# Mutations in a minibinder against a Polynucleobacter winged helix-turn-helix protein

The target is a winged helix-turn-helix domain-containing protein from an unclassified Polynucleobacter.

Target sequence: MMQYLSVFEALGNQTRLNAFNFIYRSGQNGARPKDIIEQYGLDSGTLDFHLKKLMAVNLITLRKGGTKGRYFPNQDLPKGLNQLFAEELLPH

Starting binder: MSFLEEVREIYREAREKYGSSPELEEVFEILLEKTEEFIKEGPSERNQELAVRMLHYFLFAMAQ

Here is the predicted structure of the unmutated complex.
Amino acid sequence: MMQYLSVFEALGNQTRLNAFNFIYRSGQNGARPKDIIEQYGLDSGTLDFHLKKLMAVNLITLRKGGTKGRYFPNQDLPKGLNQLFAEELLPH
Amino acid sequence: MSFLEEVREIYREAREKYGSSPELEEVFEILLEKTEEFIKEGPSERNQELAVRMLHYFLFAMAQ
Repeated sequence: MMQYLSVFEALGNQTRLNAFNFIYRSGQNGARPKDIIEQYGLDSGTLDFHLKKLMAVNLITLRKGGTKGRYFPNQDLPKGLNQLFAEELLPH
Repeated sequence: MSFLEEVREIYREAREKYGSSPELEEVFEILLEKTEEFIKEGPSERNQELAVRMLHYFLFAMAQ
């Protein structure tokens, strides 16, 4: 079950919010950490720290397709949260 | 309107709909504190809008 306060805290950081939005917009294709780093000018250690926080509250999952993985939005997001990101950030 | 003013308006709406309670007051104080931390980061205008909509969702979900 989603812990709303922990989720709000995880997304109440600009780096994590940007990373989650990027991952959400990537949808079923997934997001590579290097693409997120390039988009926002982050270092890999900083991003890794933030991605772990997003995983800890079950907002994203990591799937491996070789030596490196891709991050995906969790399919079990609460309906209201999923609707928020889907409607505000329509995929194209 | 400032981001903090929007947070307070959201709280007023929740209180109007669900009534006041110690749990609602505690949720609001936590959300206010985290909002202040977020503002200090200098978020983009789009991220501020997204944060407001998240705040609305979470406050009302927790107030139920």

All structures and binding effects described here are computed predictions that await experimental testing.

## Helix 3 and the surface around target Phe8

Round 1 mutates binder Val27 to Ile, Pro43 to Ala and Met54 to Leu, and predicted affinity is higher. On helix 3, Leu54 keeps methionine's contacts with target Leu11 and Leu84 and adds Phe85, suggesting a closer fit to this hydrophobic patch. Ala43 only grazes target Gln14, against which proline rested, and position 27 has no consistent contact before or after. The contributions cannot be separated. This design becomes the template, the best so far, from which variants are made and against which they are judged.

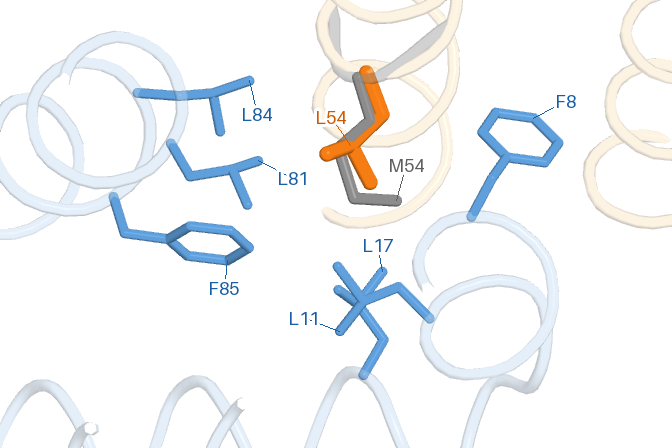
Binder Met54 to Leu, with the old side chain gray, the new one orange, and target residues, including Leu11, Leu84 and Phe85, blue. Throughout, dashed lines are the polar contacts of just the one model drawn; only those that persist from model to model count as bonds in the text.

Round 2 changes binder Arg46 to Gln, Leu54 to Lys and Ala61 to Gly, giving a far poorer predicted binder. The variant cannot be placed reliably on the target, so any explanation rests on the old contacts. Gln46 cannot reproduce the salt bridge to target Glu88, Lys54 would bring a charge among target Leu11, Leu84 and Phe85, and glycine could loosen the helix beside target Tyr4.

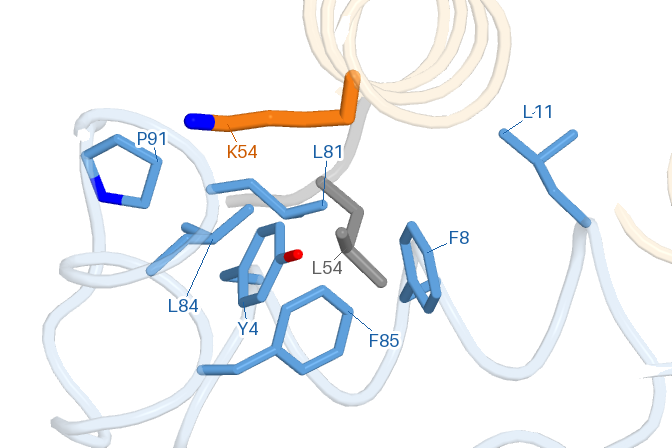
Binder Leu54 to Lys, with target residues including Leu11, Leu84 and Phe85.

In round 3, binder Met62 to Ile is computed to be favorable. Methionine lay against target Tyr4 and Leu5, whereas isoleucine meets Met1 and Tyr4. The shorter, less flexible side chain may better suit the target's N-terminal end. Ile62 joins the template.

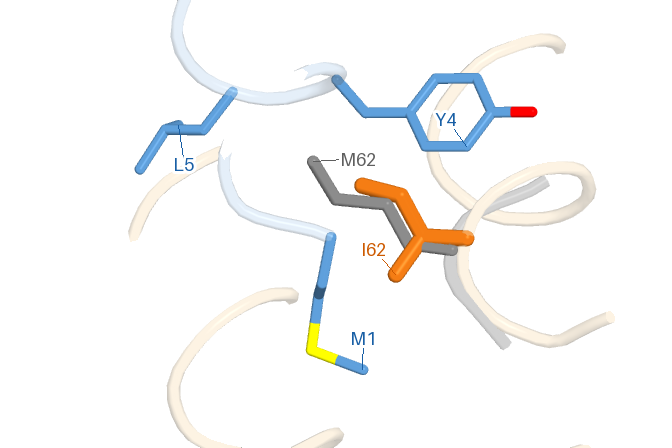
Binder Met62 to Ile, with target Met1, Tyr4 and Leu5.

Round 4 pairs binder Leu31 to Met with Leu55 to Phe, and predicted affinity is much lower. Met31 still contacts target Phe8, while Phe55 engages that ring more fully than leucine did. Binder Ile30 also reaches it, but binder Asn47 loses target Leu17 and binder Phe58 loses target Leu81. Crowding around the ring may shift helix 3 away from its other partners.

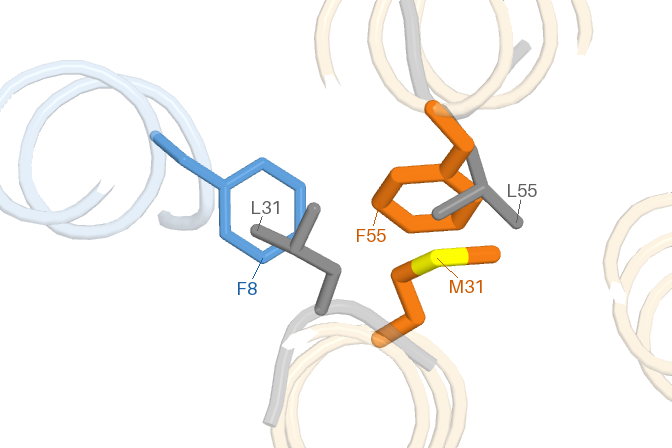
Binder Leu31 to Met and Leu55 to Phe around target Phe8, with the old binder superposed on the new pose.

Round 5 combines binder Glu37 to Arg, Leu55 to Phe and Phe60 to Asp, yielding a better predicted binder. The contacts do not explain the gain: positions 37 and 60 have no consistent target partner, position 55 only brushes target Phe8 in either form, and a backbone hydrogen bond between binder Ser44 and target Gln14 disappears. All three mutations enter the template. Because Phe55 is tolerated here, Met31 becomes the likelier liability in round 4.

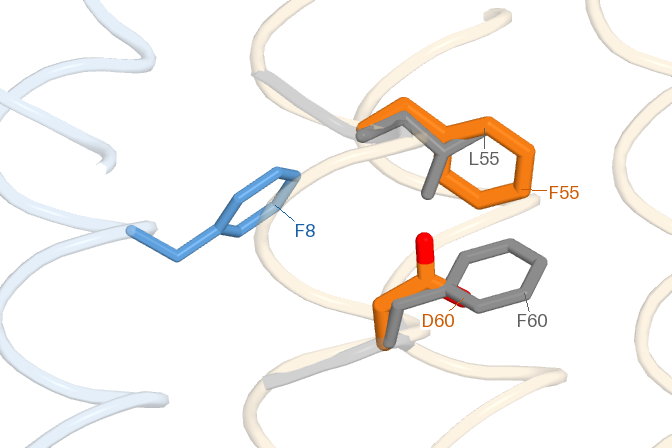
Binder Leu55 to Phe and Phe60 to Asp, with target Phe8.

## Helix 2 near target Glu9 and helix 3 along target Gly80 to Leu84

Round 6 introduces binder Lys34 to Ile, Tyr57 to Leu and Ala61 to Leu, a set computed to be strongly unfavorable. Position 34 gives up target Phe8 and its salt bridge to Glu9, touching Gly12 instead. Both new leucines reach target Phe8, while binder Phe58 loses target Val7 and Leu81 and binder Ile62 loses target Tyr4. The new hydrophobic contacts seem to come at the expense of established ones.

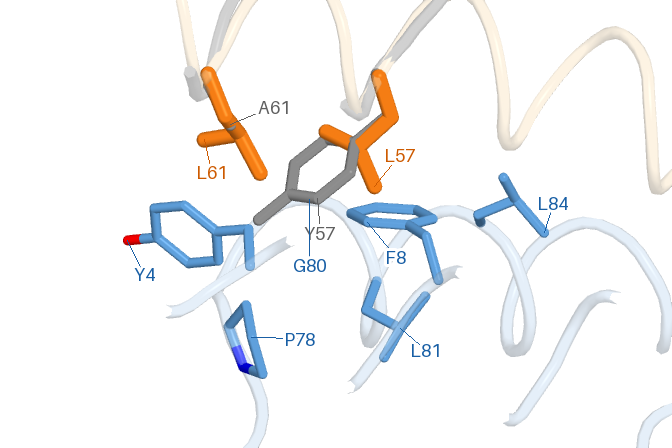
Binder Tyr57 to Leu and Ala61 to Leu, with target residues including Tyr4, Phe8, Gly80 and Leu81.

With binder Leu31 to Met, Lys34 to Ile and Phe38 to Gln in round 7, predicted affinity is far lower. No dependable binding geometry emerges. In the template, these helix 2 residues cover target Phe8, Glu9, Gly12 to Gln14 and Leu17, so the mutations plausibly disturb much of that helix's footing at once.

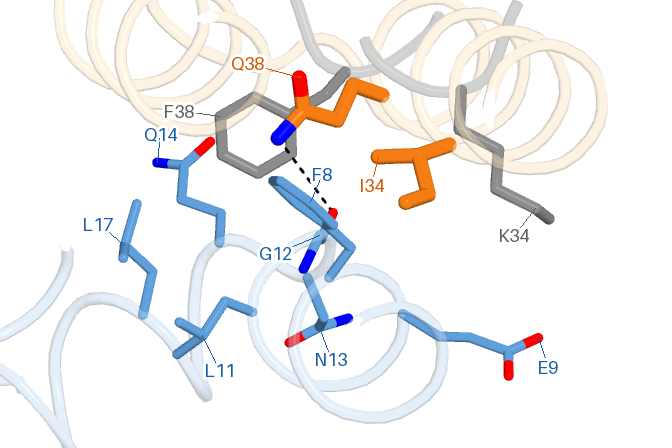
Binder Phe38 to Gln and Lys34 to Ile, with target residues including Glu9, Gly12, Gln14 and Leu17.

Round 8 makes binder Lys34 to Ile alone, and the result is a much poorer predicted binder. Lysine offers both a hydrocarbon stem to target Phe8 and a charge to Glu9. Isoleucine keeps Phe8 but trades Glu9 for Gly12. Although binder Arg37 gains a hydrogen bond to the backbone of that glycine, helix 3 loses contacts with target Leu17, Leu81 and Phe85. The cost may reflect this wider shift as well as the missing salt bridge.

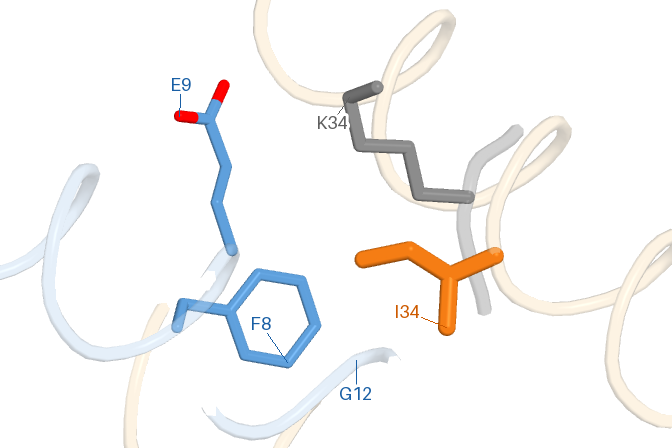
Binder Lys34 to Ile, with target Phe8, Glu9 and Gly12.

Binder Tyr57 to Leu, in round 9, is computed to be unfavorable. Either side chain contacts target Gly80 and Leu81, but with leucine present, binder Lys34 loses target Phe8 and binder Leu54 loses target Phe85. A flat ring may sit better over the backbone that glycine leaves exposed.

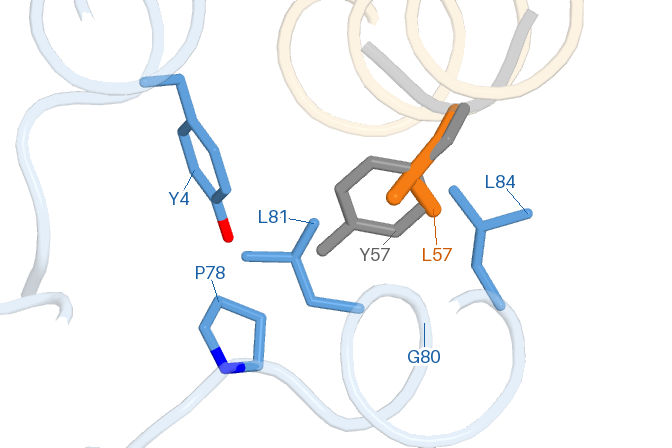
Binder Tyr57 to Leu, with target residues including Gly80, Leu81 and Leu84.

Round 10 mutates binder Arg53 to Phe, and predicted affinity is much lower. Phenylalanine retains target Leu84 and adds Leu89, so the contacts give no direct explanation. One possibility is that a positive charge suits this site, which lies near target Glu87 and Glu88.

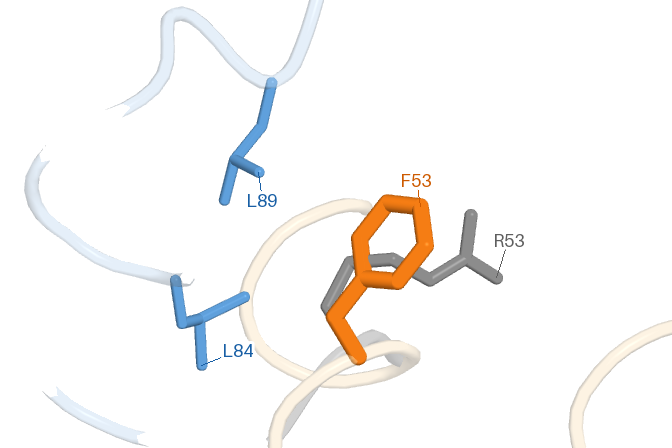
Binder Arg53 to Phe, with target Leu84 and Leu89.

Round 11 brings together binder Leu50 to Val, Tyr57 to Asp and Ile62 to Lys, producing a far poorer predicted binder. Its position on the target is uncertain. Valine may be too short to reach target Leu17 and Phe85 as leucine does. The other two mutations place charges where uncharged side chains covered target Gly80, Leu81, Met1 and Tyr4, and burying a charge without a partner is generally costly.

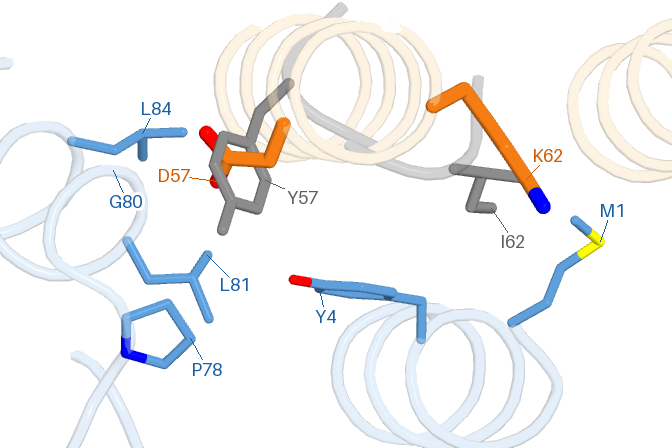
Binder Tyr57 to Asp and Ile62 to Lys, superposed on the template's pose, with target residues including Met1, Tyr4, Gly80 and Leu81.

## The target surface from Tyr4 to Asn18

In round 12, binder Leu31 to Met with Ala61 to Leu is computed to be strongly unfavorable. The two positions keep their respective target partners, Phe8 and Tyr4. The binder gains contacts with target Met1 and Leu5, yet its Lys34, Leu54 and Phe58 lose target Phe8, Phe85 and Leu81, respectively. This suggests an unhelpful tilt toward the target's N-terminus.

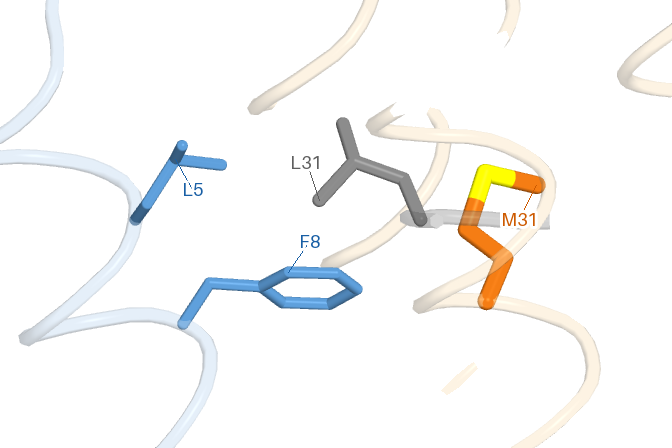
Binder Leu31 to Met, with target Leu5 and Phe8.

Round 13 pairs binder Lys34 to Ile with Ala61 to Leu, and predicted affinity is higher. The salt bridge is gone, but Ile34 now stays against both target Phe8 and Glu9, while Leu61 presents a larger side chain to target Tyr4. Binder Phe55 settles against target Phe8, and binder Tyr57 gains a hydrogen bond to the backbone of target Gly80. Both mutations are carried into the template.

This variant differs from that of round 8 only by Leu61, which may seat the binder in a way that accommodates Ile34. It differs from that of round 6 only by retaining Tyr57, which points to the importance of that residue here. A mutation's effect alone can thus be a poor guide to its effect in combination.

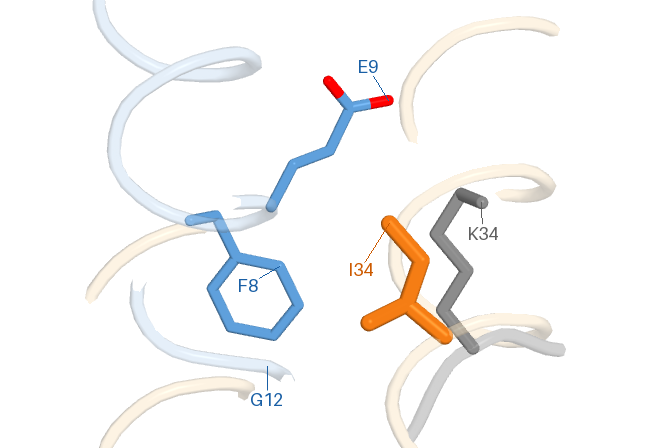
Binder Lys34 to Ile, beside target Phe8, Glu9 and Gly12.

Round 14 changes only binder Phe38 to Gln and gives a far poorer predicted binder. The complex can no longer be modelled with confidence. The phenyl ring spans target Gly12, Asn13, Gln14 and Leu17, and a flexible polar amide probably cannot replace that broad contact.

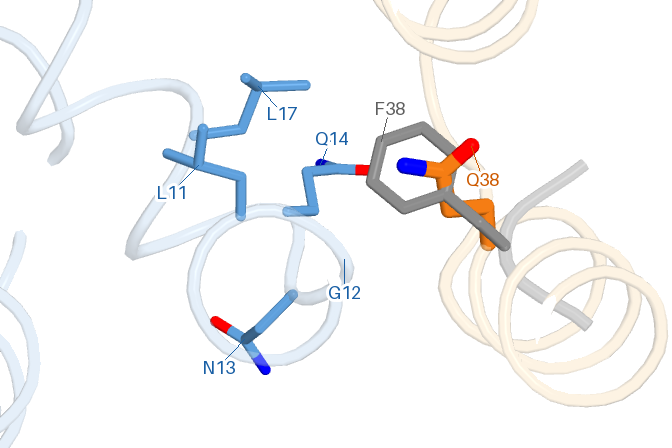
Binder Phe38 to Gln, with target Leu11, Gly12, Asn13, Gln14 and Leu17.

For binder Phe3 to Tyr, Leu31 to Met and Phe38 to Gln in round 15, predicted affinity is much lower. The binding geometry is again unresolved. In the template, Phe3 on helix 1 has no lasting target contact and Leu31 meets target Phe8. Given round 14, losing the binder's ring at position 38 could be sufficient explanation.

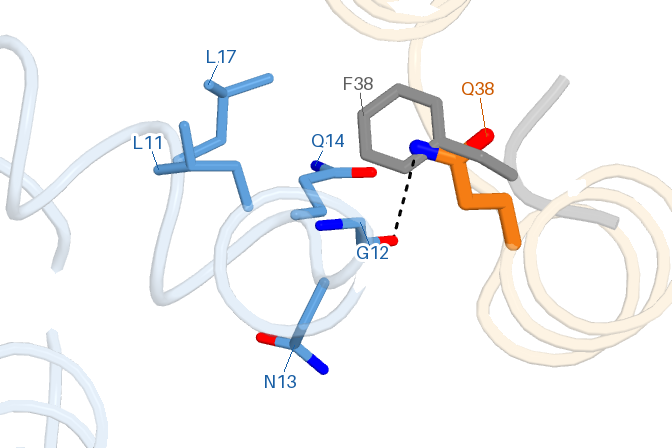
Binder Phe38 to Gln, alongside target Leu11 through Gln14 and Leu17.

## Polar contacts and the two ends of helix 3

Round 16 introduces binder Ile30 to Ala, Asn47 to Lys and Arg53 to Glu, which together are computed to be strongly unfavorable. No trustworthy arrangement is found, but the template suggests possible causes. Alanine offers less surface to target Leu5, lysine may disrupt asparagine's hydrogen bond to target Asn18, and glutamate would turn a salt bridge with target Glu87 into repulsion.

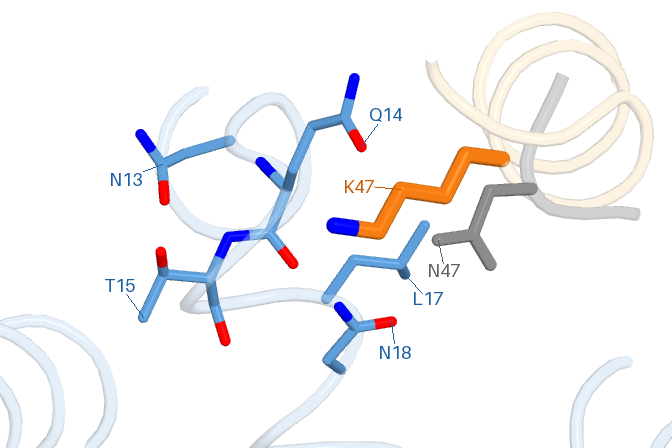
Binder Asn47 to Lys, superposed on the template's pose, with target residues including Gln14, Leu17 and Asn18.

Binder Leu31 to Met and Tyr57 to Leu make the round 17 variant a much poorer predicted binder. Met31 lets go of target Phe8. Leu57 remains on target Gly80 and Leu81 but loses Leu84 and, lacking a hydroxyl, the hydrogen bond to Gly80. New hydrogen bonds to target Gly12 and Gln14 apparently do not compensate.

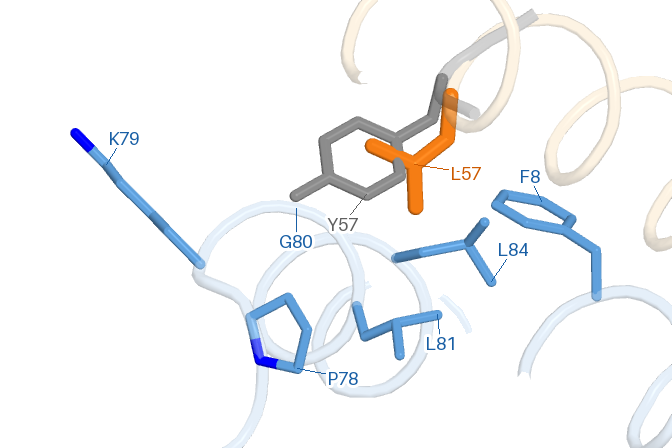
Binder Tyr57 to Leu, with target residues including Phe8, Gly80, Leu81 and Leu84.

Round 18 mutates binder Arg53 to Ala and Ile62 to Phe, and predicted affinity is far lower. Alanine forfeits the salt bridge to target Glu87 and scarcely reaches Leu84, while Phe62 keeps target Met1 but loses Tyr4. Binder Tyr57 also loses its hydrogen bond to the target. Either mutation could be responsible, although round 10 supports a role for the arginine.

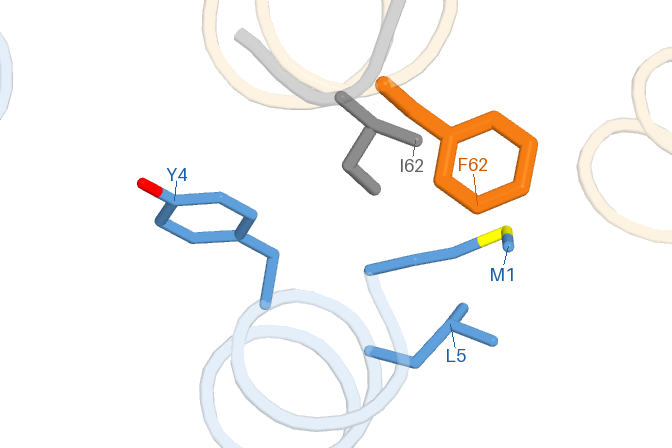
Binder Ile62 to Phe, with target Met1, Tyr4 and Leu5.

In round 19, binder Ala43 to Pro and Leu61 to Ala restore two starting residues, a change computed to be strongly unfavorable. The variant has no well-defined placement. In the template, Ala43 contacts target Gln14 and Leu61 contacts target Tyr4. The result fits the inference that binder Ile34 depends on Leu61, though proline may also contribute. The template is retained.

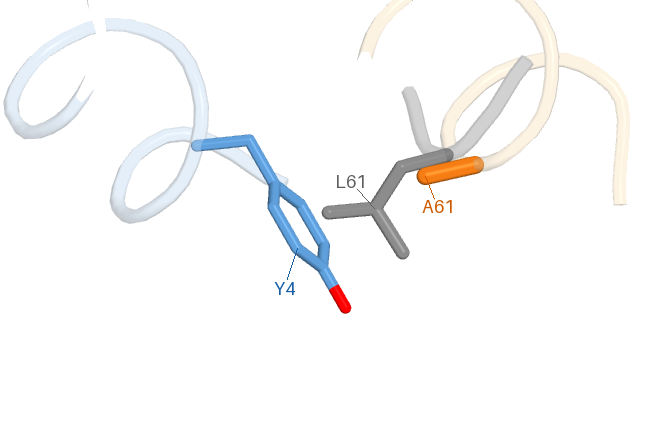
Binder Leu61 to Ala, with target Tyr4.

## The whole interface

The best design is that of round 13, a far better predicted binder than the start. It carries Val27 to Ile, Lys34 to Ile, Glu37 to Arg, Pro43 to Ala, Met54 to Leu, Leu55 to Phe, Phe60 to Asp, Ala61 to Leu and Met62 to Ile.

Final binder: MSFLEEVREIYREAREKYGSSPELEEIFEILLEITERFIKEGASERNQELAVRLFHYFLDLIAQ

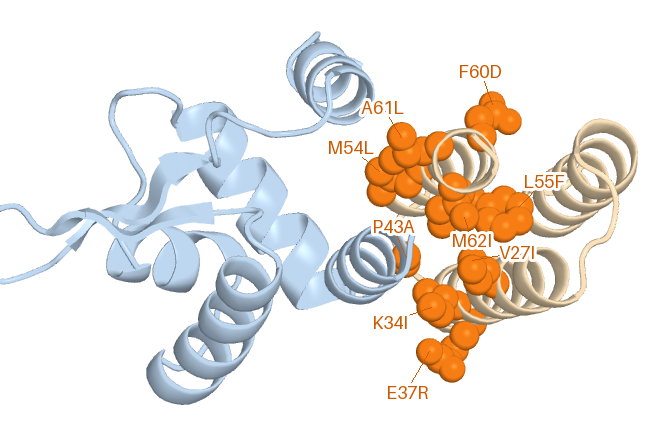
The final complex, with the target pale blue, the binder pale orange, and side chains that differ from the start as orange spheres.

The predictions favor a continuous hydrophobic face on binder helices 2 and 3. Binder Leu31, Ile34, Phe55 and Phe58 surround target Phe8; binder Leu50 and Leu54 together cover target Leu11, Leu17, Leu84 and Phe85; and binder Leu61 and Ile62 meet target Tyr4. Aromatic rings are preferred at binder positions 38 and 57, over target Gly12 and Gly80. Around this core, the favored design keeps Asn47 hydrogen bonded to target Asn18, and Arg46 and Arg53 paired with target Glu88 and Glu87.

The predictions disfavor binder Gln38, Phe53 and Leu57, and favor Ile34 only alongside Leu61. Met31 and charges at binder positions 54, 57 and 62 also seem best avoided, although these appear only in combination with other mutations.